# A nanobody against a thioredoxin-like protein from Bacteroidota

The target is a thioredoxin-like protein from Bacteroidota, possibly one domain of a longer chain.

Target sequence: MKFIFLLFISFLTPPAIWSGNFNETAKIAKSSNKLILINFSGSDWCGPCIRLKNEIFVTEVFEKFASENLLLVRADFPRQKKNKLPEAQVKLNETLAERYNNDGKFPFTLLVNSEGKILKTWDGLPKENAAQFVKQLEALSQKK

Starting nanobody: EVQLVESGGGLVQAGGSLRLSCVASGITFRLDYMAWYRQPPGNERDWVATIILDKTAYADSVKGRFTVSRDNAKNTLYLQMNSLEPEDTATYYCWDQQNNIWGQGTLVTVSS

A model of the two together, with the target as the first chain:
């Protein structure tokens, strides 16, 4: 009687890491030759923002691609008191919105290079699923 | 559950040093986007230092005196505080930007 015990080491993709500081992230992007994905969100009031997070940004296909190929920046604008951000972070988010989201669209997502040049925008919930969204990012990352 | 626990605060004479620790619990916890804030008695929380991936940034009032660092193997964020001044007296908090989570704080008192 043969007992083969296979120890499966589960390889979990780490959660995507979203910076709150675009300027510092852009410095890292320049030195690492990576693009930056920026997302403007209303995490506690914006239904389409919550859907975008759940259907794309927390998926394994997105997290794996992003961890290897992108830097991520989130500017969140929560409305509930319990979710209040530190004043310094609110100021960073407002400054980034003045540059890239002056119209106040939510969700609003854009891919930029290390100098902040816009390569693509997604206004609202993308029509693409997670795999198709990542394909777009991959194609844009190869064109640099 | 993700938790942050600060330690290392205490009473120190002006010109002295302290090292604060912020231990993060949670096996998947990451220290890539962390900050130190402080709340002086009777005041709002002020930003002190930030770590973003391999970059650090400091408030002007602490530049050259404070150093933020981390040890990912121990899930620990550090704040080395040198040349302490009475104005540095505050409760020090670590902040996890990813999850918007604060620690409970550690009190630092700098006597003149």
């Amino acid at each position: 009687m043969k007992f083969i015990f296979l120890l499966f080491i589960s390889f979990l993709t780490p959660p995507a890491i979203w910076s709150g500081n675009f300027n510092e992230t852009a410095k890292i992007a320049k030195s690492s030759n990576k693009l930056i994905l920026i997302n403007f969100s209303g995490s506690d009031w914006c239904g389409p923002c919550i859907r975008l997070k759940n259907e794309i940004f927390v998926t394994e296909v997105f997290e794996k691609f992003a961890s290897e190929n992108l830097l991520l920046v989130r500017a969140d604008f929560p409305r509930q008191k319990k979710n209040k951000l530190p004043e310094a972070q609110v100021k960073l988010n407002e400054t980034l919105a003045e540059r890239y989201n002056n119209d106040g669209k939510f969700p609003f997502t854009l891919l930029v290079n290390s100098e902040g040049k816009i390569l693509k925008t997604w206004d609202g919930l993308p029509k693409e699923n997670a795999a198709q969204f990542v394909k777009q990012l991959e194609a844009l990352s190869q064109k640099k | 559950e993700v938790q942050l626990v600060e330690s290392g605060g205490g009473l120190v004479q002006a010109g002295g040093s302290l090292r604060l620790s912020c231990v993060a619990s949670g096996i998947t916890f990451r220290l890539d986007y962390m900050a130190w804030y402080r709340q002086p008695p009777g005041n709002e929380r002020d930003w002190v230092a930030t770590i973003i991936l391999d970059k650090t940034a400091y408030a002007d009032s602490v530049k050259g005196r404070f150093t933020v660092s981390r040890d990912n193997a121990k899930n620990t964020l550090y704040l080395q505080m040198n040349s302490l001044e009475p104005e540095d007296t505050a409760t020090y908090y670590c902040w996890d930007q990813q999850n918007n989570i604060w620690g409970q704080g550690t009190l630092v008192t700098v006597s003149s």

The site centers on the target's loop from Pro14 to Asn21, flanked by a helix carrying Glu24 and Ile28 and by the stretch from Asn83 to Gln89. The nanobody's CDR1 meets the loop, CDR2 faces the helix, and CDR3 spans the loop and the far stretch, where framework residues also lean on the target's Pro86. Numbering is sequential along each chain.

All structures and effects on binding are a prediction model's plausible guesses, not measurements. Every swap is in the nanobody, and each mutant is compared with the reference, the best design so far.

## Ala57Glu and Gln97Phe

With glutamate in place of Ala57 and phenylalanine in place of Gln97, predicted binding stays about level. In CDR3, Gln97 hydrogen-bonds to the target backbone at Trp18 and Gly20. Phe97 trades those bonds for packing against Trp18, Ser19, Gly20, Arg74 and Gln89. In CDR2, Glu57 brings a negative charge near the target's Glu24. Gains and losses may cancel, and the starting design remains the reference.

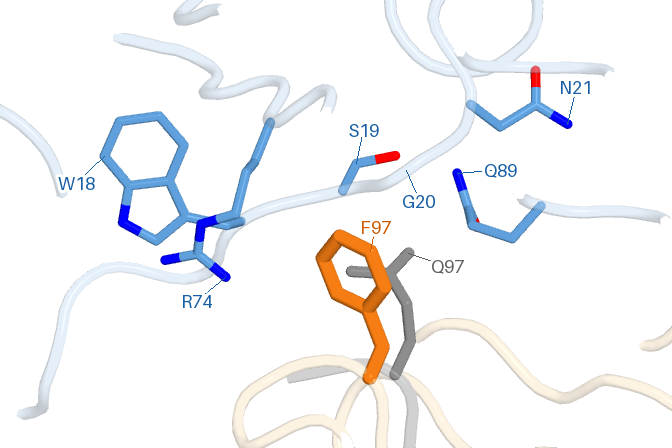
Phenylalanine in place of Gln97 near the target's Trp18, Gly20 and Gln89, with the old side chain gray, the new one orange and target residues blue. The close-ups each come from a single predicted structure, whose polar contacts are dashed; the description keeps to bonds found in a majority of the models.

## Tyr33Thr

The predicted outcome of threonine in place of Tyr33 is a loss of binding. This CDR1 ring lies against the target's Ile17, Trp18 and Ser19, and the mutant has no reliable placement. In this setting, the smaller side chain probably gives up needed packing.

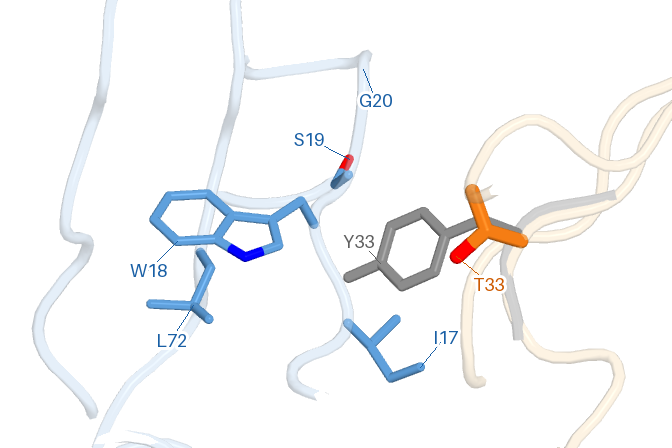
Threonine in place of Tyr33, with the target's Ile17, Trp18 and Ser19.

## Ala57Glu

Should glutamate alone be adopted in place of Ala57, the target is expected to be held about equally tightly. Alanine makes no consistent contact, whereas glutamate rests against the target's Glu24, perhaps offsetting their repulsion. The reference is unchanged.

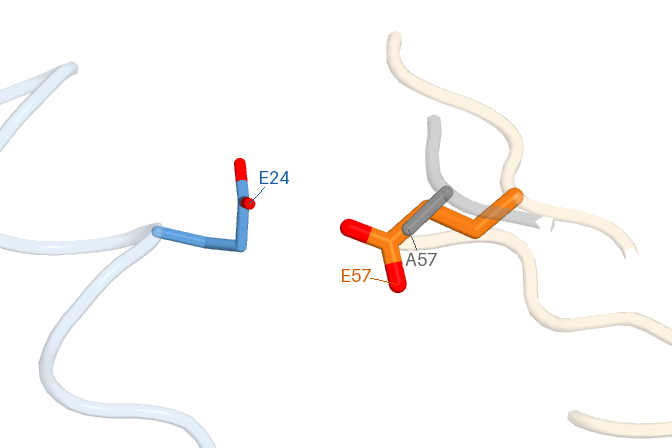
Glutamate in place of Ala57, beside the target's Glu24.

## Lys55Leu

With leucine in place of Lys55, the modelled hold on the target loosens. This CDR2 lysine lies against the target's Ile28, which ought to suit leucine too. Yet the mutant cannot be docked with confidence, and the contacts do not say why.

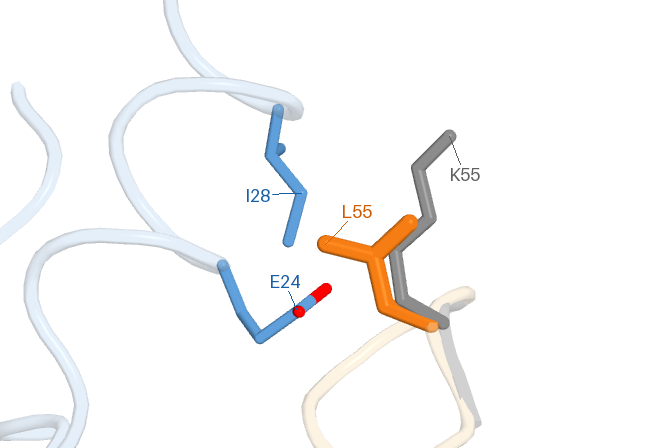
Leucine in place of Lys55, with the target's Glu24 and Ile28.

## Asn100Ser

Bearing serine in place of Asn100, the nanobody is predicted to bind less strongly. The CDR3 asparagine hydrogen-bonds to the backbone of the target's Asn83. Serine may be too short to do so, though the mutant's position is too uncertain to check.

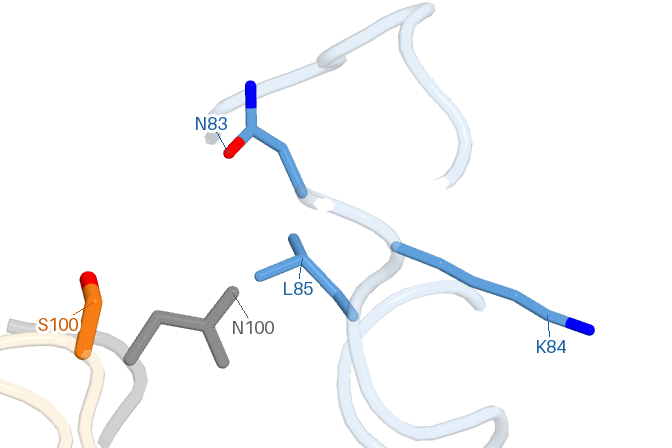
Serine in place of Asn100, with the target's Asn83, Lys84 and Leu85.

## Arg30Ile and Tyr33Phe

With isoleucine in place of Arg30 and phenylalanine in place of Tyr33, computed binding falls. Both original CDR1 residues touch the target's Ile17. The swaps remove a long charged side chain and a hydroxyl, and without a dependable model of the complex neither can be singled out.

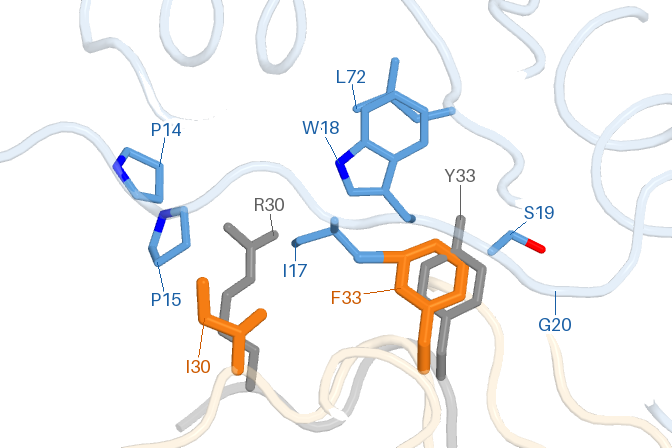
Isoleucine in place of Arg30 and phenylalanine in place of Tyr33, along the target's Pro15 to Ser19.

## Leu53Tyr and Ala57Glu

The predicted outcome of tyrosine in place of Leu53, with glutamate in place of Ala57, is a gain in binding. In CDR2, Leu53 touches the target's Ile28, while Tyr53 lays its ring on Ile17 instead. The nanobody's Gln98 gains a backbone hydrogen bond to the target's Arg74, and Asn100 now touches the target's Leu85. Since Glu57 alone was neutral, the tyrosine probably drives the gain, alone or in concert with it. Both swaps enter the reference.

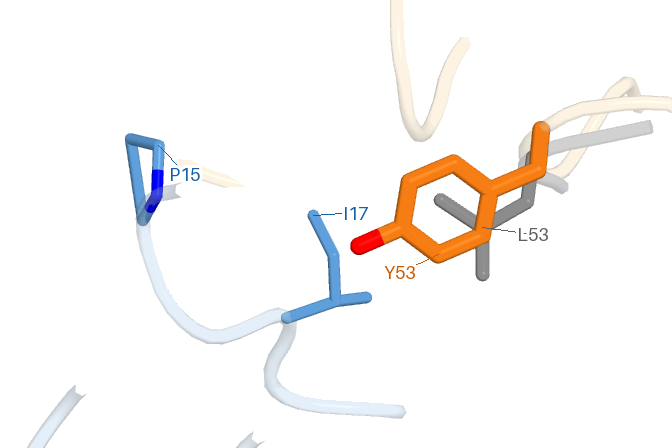
Tyrosine in place of Leu53, near the target's Pro15 and Ile17.

## Arg30Val and Gln97Asp

Should valine be adopted in place of Arg30 and aspartate in place of Gln97, the target is expected to be held far more weakly. In the reference, Arg30 rests on the target's Pro15 and Gln97 bonds to the Trp18 backbone. No convincing complex emerges. Valine may lack reach, or aspartate may be costly to bury against the loop.

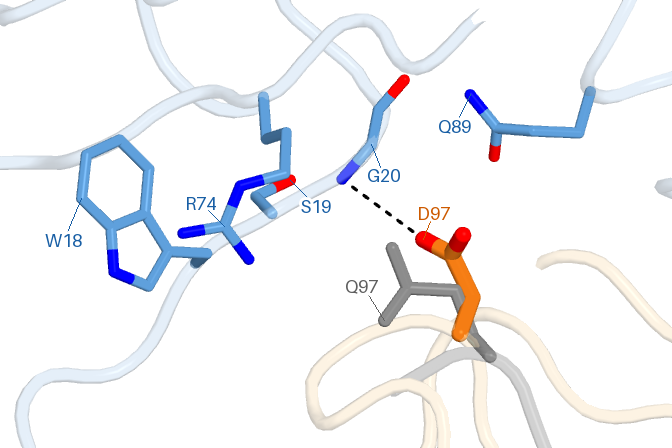
Aspartate in place of Gln97, with the target's Trp18, Gly20 and Arg74.

## Tyr33Arg and Asn100Leu

With arginine in place of Tyr33 and leucine in place of Asn100, the modelled hold loosens sharply. Arginine puts a charge where the ring meets the target's Ile17 and Ser19, and leucine's side chain cannot hydrogen-bond to the target's Asn83. Either could explain why the mutant finds no settled position.

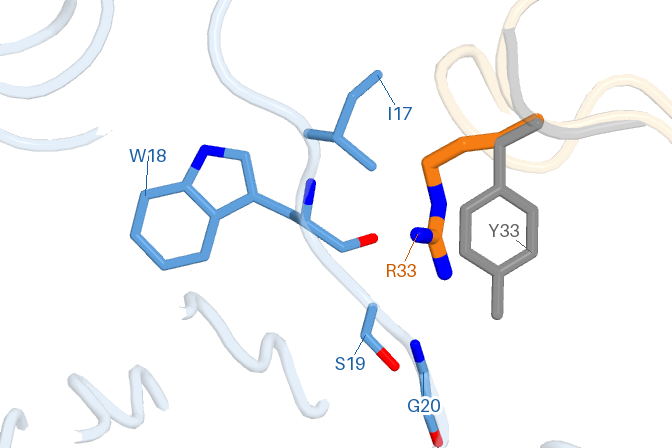
Arginine in place of Tyr33, with the target's Ile17 to Gly20.

## Asp32Leu and Tyr53Trp

Bearing leucine in place of Asp32 and tryptophan in place of Tyr53, the nanobody is predicted to bind less strongly. Both original residues, from CDR1 and CDR2, contact the target's Ile17. Extra hydrophobic bulk might crowd that spot, but the docking is too doubtful to tell.

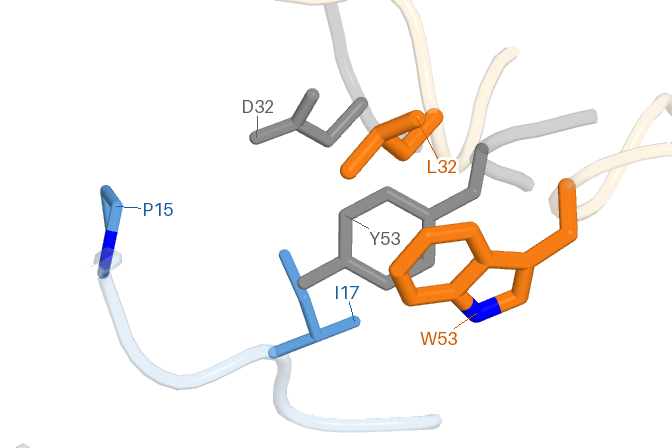
Leucine in place of Asp32 and tryptophan in place of Tyr53, near the target's Pro15 and Ile17.

## Arg30Ser and Asn100Lys

With serine in place of Arg30 and lysine in place of Asn100, computed binding falls steeply. The mutant has no trustworthy placement. Serine probably cannot reach the target's Pro15, and lysine is a poor mimic of the amide that bonds to the target's Asn83.

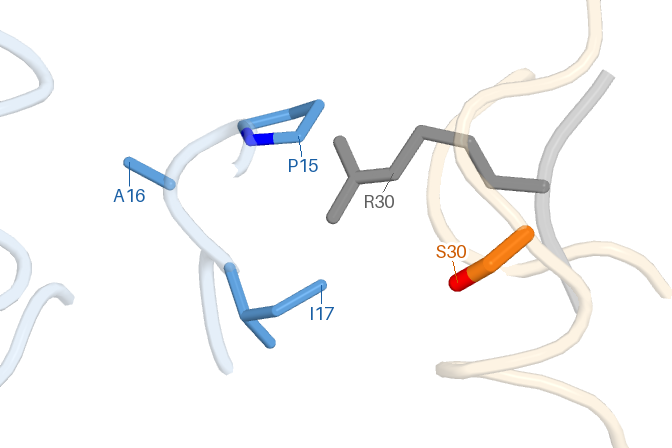
Serine in place of Arg30, with the target's Pro15, Ala16 and Ile17.

## Tyr53Phe

The predicted outcome of phenylalanine in place of Tyr53 is a large loss of binding. Only a hydroxyl goes, yet the complex becomes uncertain. That group seems to matter, although the tyrosine's packing on the target's Ile17 does not explain why.

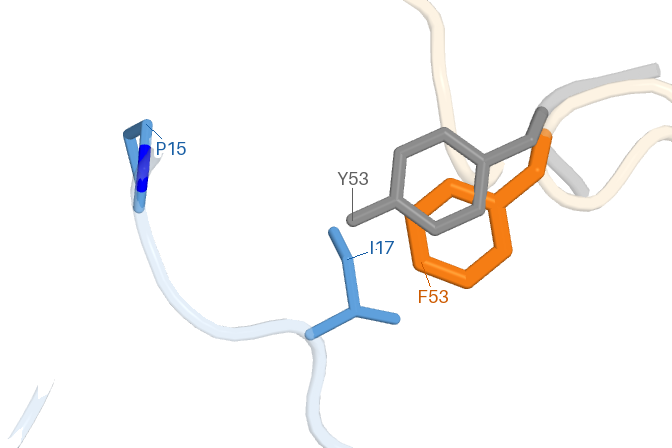
Phenylalanine in place of Tyr53, near the target's Pro15 and Ile17.

## Lys55Leu and Gln97Phe

Should leucine be adopted in place of Lys55 and phenylalanine in place of Gln97, the target is expected to be held more tightly. Lys55 by now only grazes the target's Glu24, whereas Leu55 lies against both Glu24 and Ile28. Phe97 exchanges a backbone hydrogen bond for contact with the target's Trp18, Ser19, Gly20 and Gln89. Neither swap helped in its earlier mutant, so the gain may depend on their pairing or on the altered CDR2. Both are carried forward.

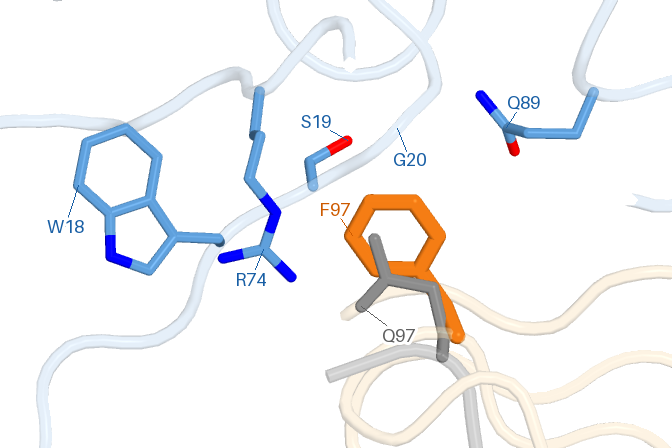
Phenylalanine in place of Gln97, with the target's Trp18, Ser19, Gly20 and Gln89.

## Trp95Phe and Asn100Val

With phenylalanine in place of Trp95 and valine in place of Asn100, the modelled hold loosens greatly. In CDR3, Trp95 covers the target's Pro86 and Gln89, while Asn100 now bonds to the target backbone at Asn83 and Lys84. The mutant cannot be placed reliably, plausibly because a smaller ring and a nonpolar side chain undermine the same flank.

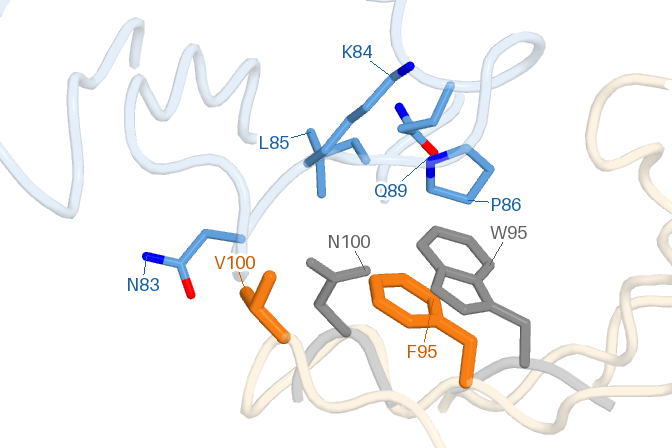
Phenylalanine in place of Trp95 and valine in place of Asn100, along the target's Asn83 to Gln89.

## Tyr33Thr

Bearing threonine in place of Tyr33, the current reference is predicted to bind more strongly. Here Tyr33 touches the target's Ser19 and Gly20 and hydrogen-bonds to Gln89. Thr33 keeps the Ser19 contact and bonds to the Trp18 backbone, while Tyr53 gains contact with the target's Leu71. The same swap hurt the starting design. Perhaps Phe97 now covers this loop, freeing position 33 for a small polar residue. Thr33 joins the reference.

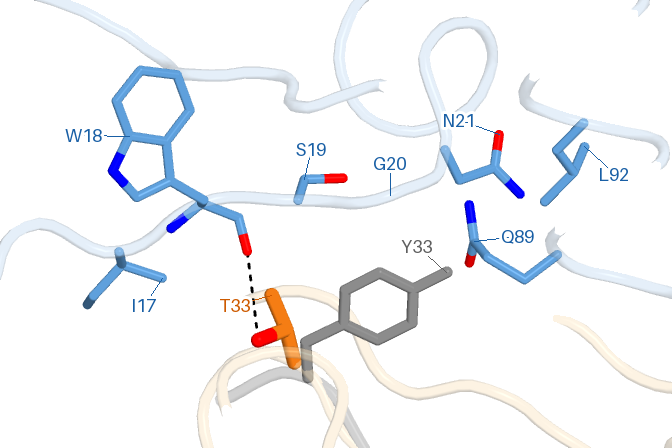
Threonine in place of Tyr33, with the target's Trp18, Ser19 and Gln89.

## Asp32Glu and Ile52Leu

With glutamate in place of Asp32 and leucine in place of Ile52, computed binding rises. Glu32 keeps both the charge and the contact with the target's Ile17. In CDR2, Ile52 touches the target's Asn21 and Glu24, whereas Leu52 spans Ser19, Glu24 and Ile28, suggesting a better fit between loop and helix. Gln98 also gains a hydrogen bond to the target's Ala16 backbone. The credit cannot be divided, and both swaps are kept.

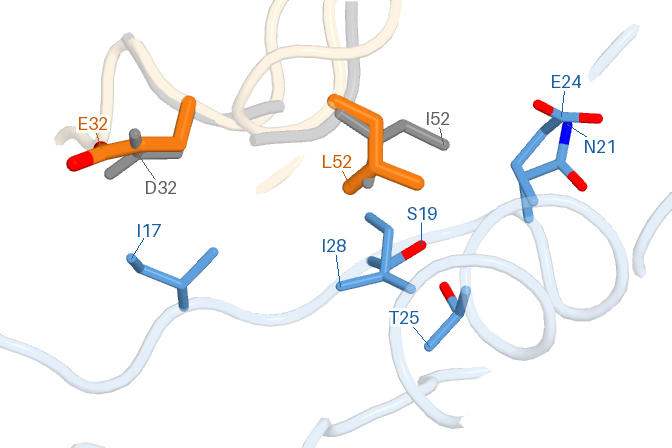
Glutamate in place of Asp32 and leucine in place of Ile52, with the target's Ile17, Ser19, Glu24 and Ile28.

## What the target wants from a binder

This last mutant is the best overall, with a confidently modelled interface and predicted binding far better than at the start.

Final nanobody: EVQLVESGGGLVQAGGSLRLSCVASGITFRLETMAWYRQPPGNERDWVATILYDLTEYADSVKGRFTVSRDNAKNTLYLQMNSLEPEDTATYYCWDFQNNIWGQGTLVTVSS

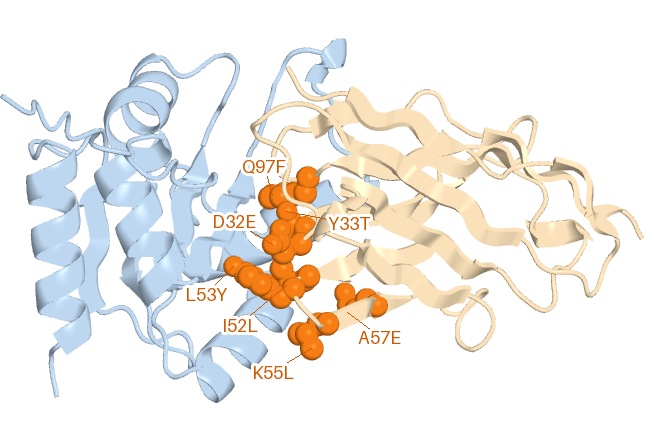
The final complex, with the target pale blue, the nanobody pale orange and side chains that differ from the start as orange spheres.

Along the target's central loop, the predictions favor aromatic packing from Phe97 alongside backbone hydrogen bonds from Arg30, Thr33 and Gln98. The target's Ile17 is flanked by Glu32 and by Tyr53, whose ring also reaches Ile28 and Leu71.

On the helix, they favor leucines at nanobody positions 52 and 55 against the target's Glu24 and Ile28. Glu57 is tolerated despite the nearby like charge, and ends up hydrogen-bonded to the target's Asn21. On the far flank, Tyr37, Trp95 and Trp102 surround the target's Pro86, and Asn100 supplies an amide for the Asn83 backbone.

The predictions argue against removing the Tyr53 hydroxyl or replacing Asn100. They also disfavor shortening Arg30 or Trp95, leucine at 32, tryptophan at 53 and charge at 33 or 97, though each of these was tested only alongside another swap. Context matters throughout: Thr33 and Leu55 are favored only once other parts of the interface have changed.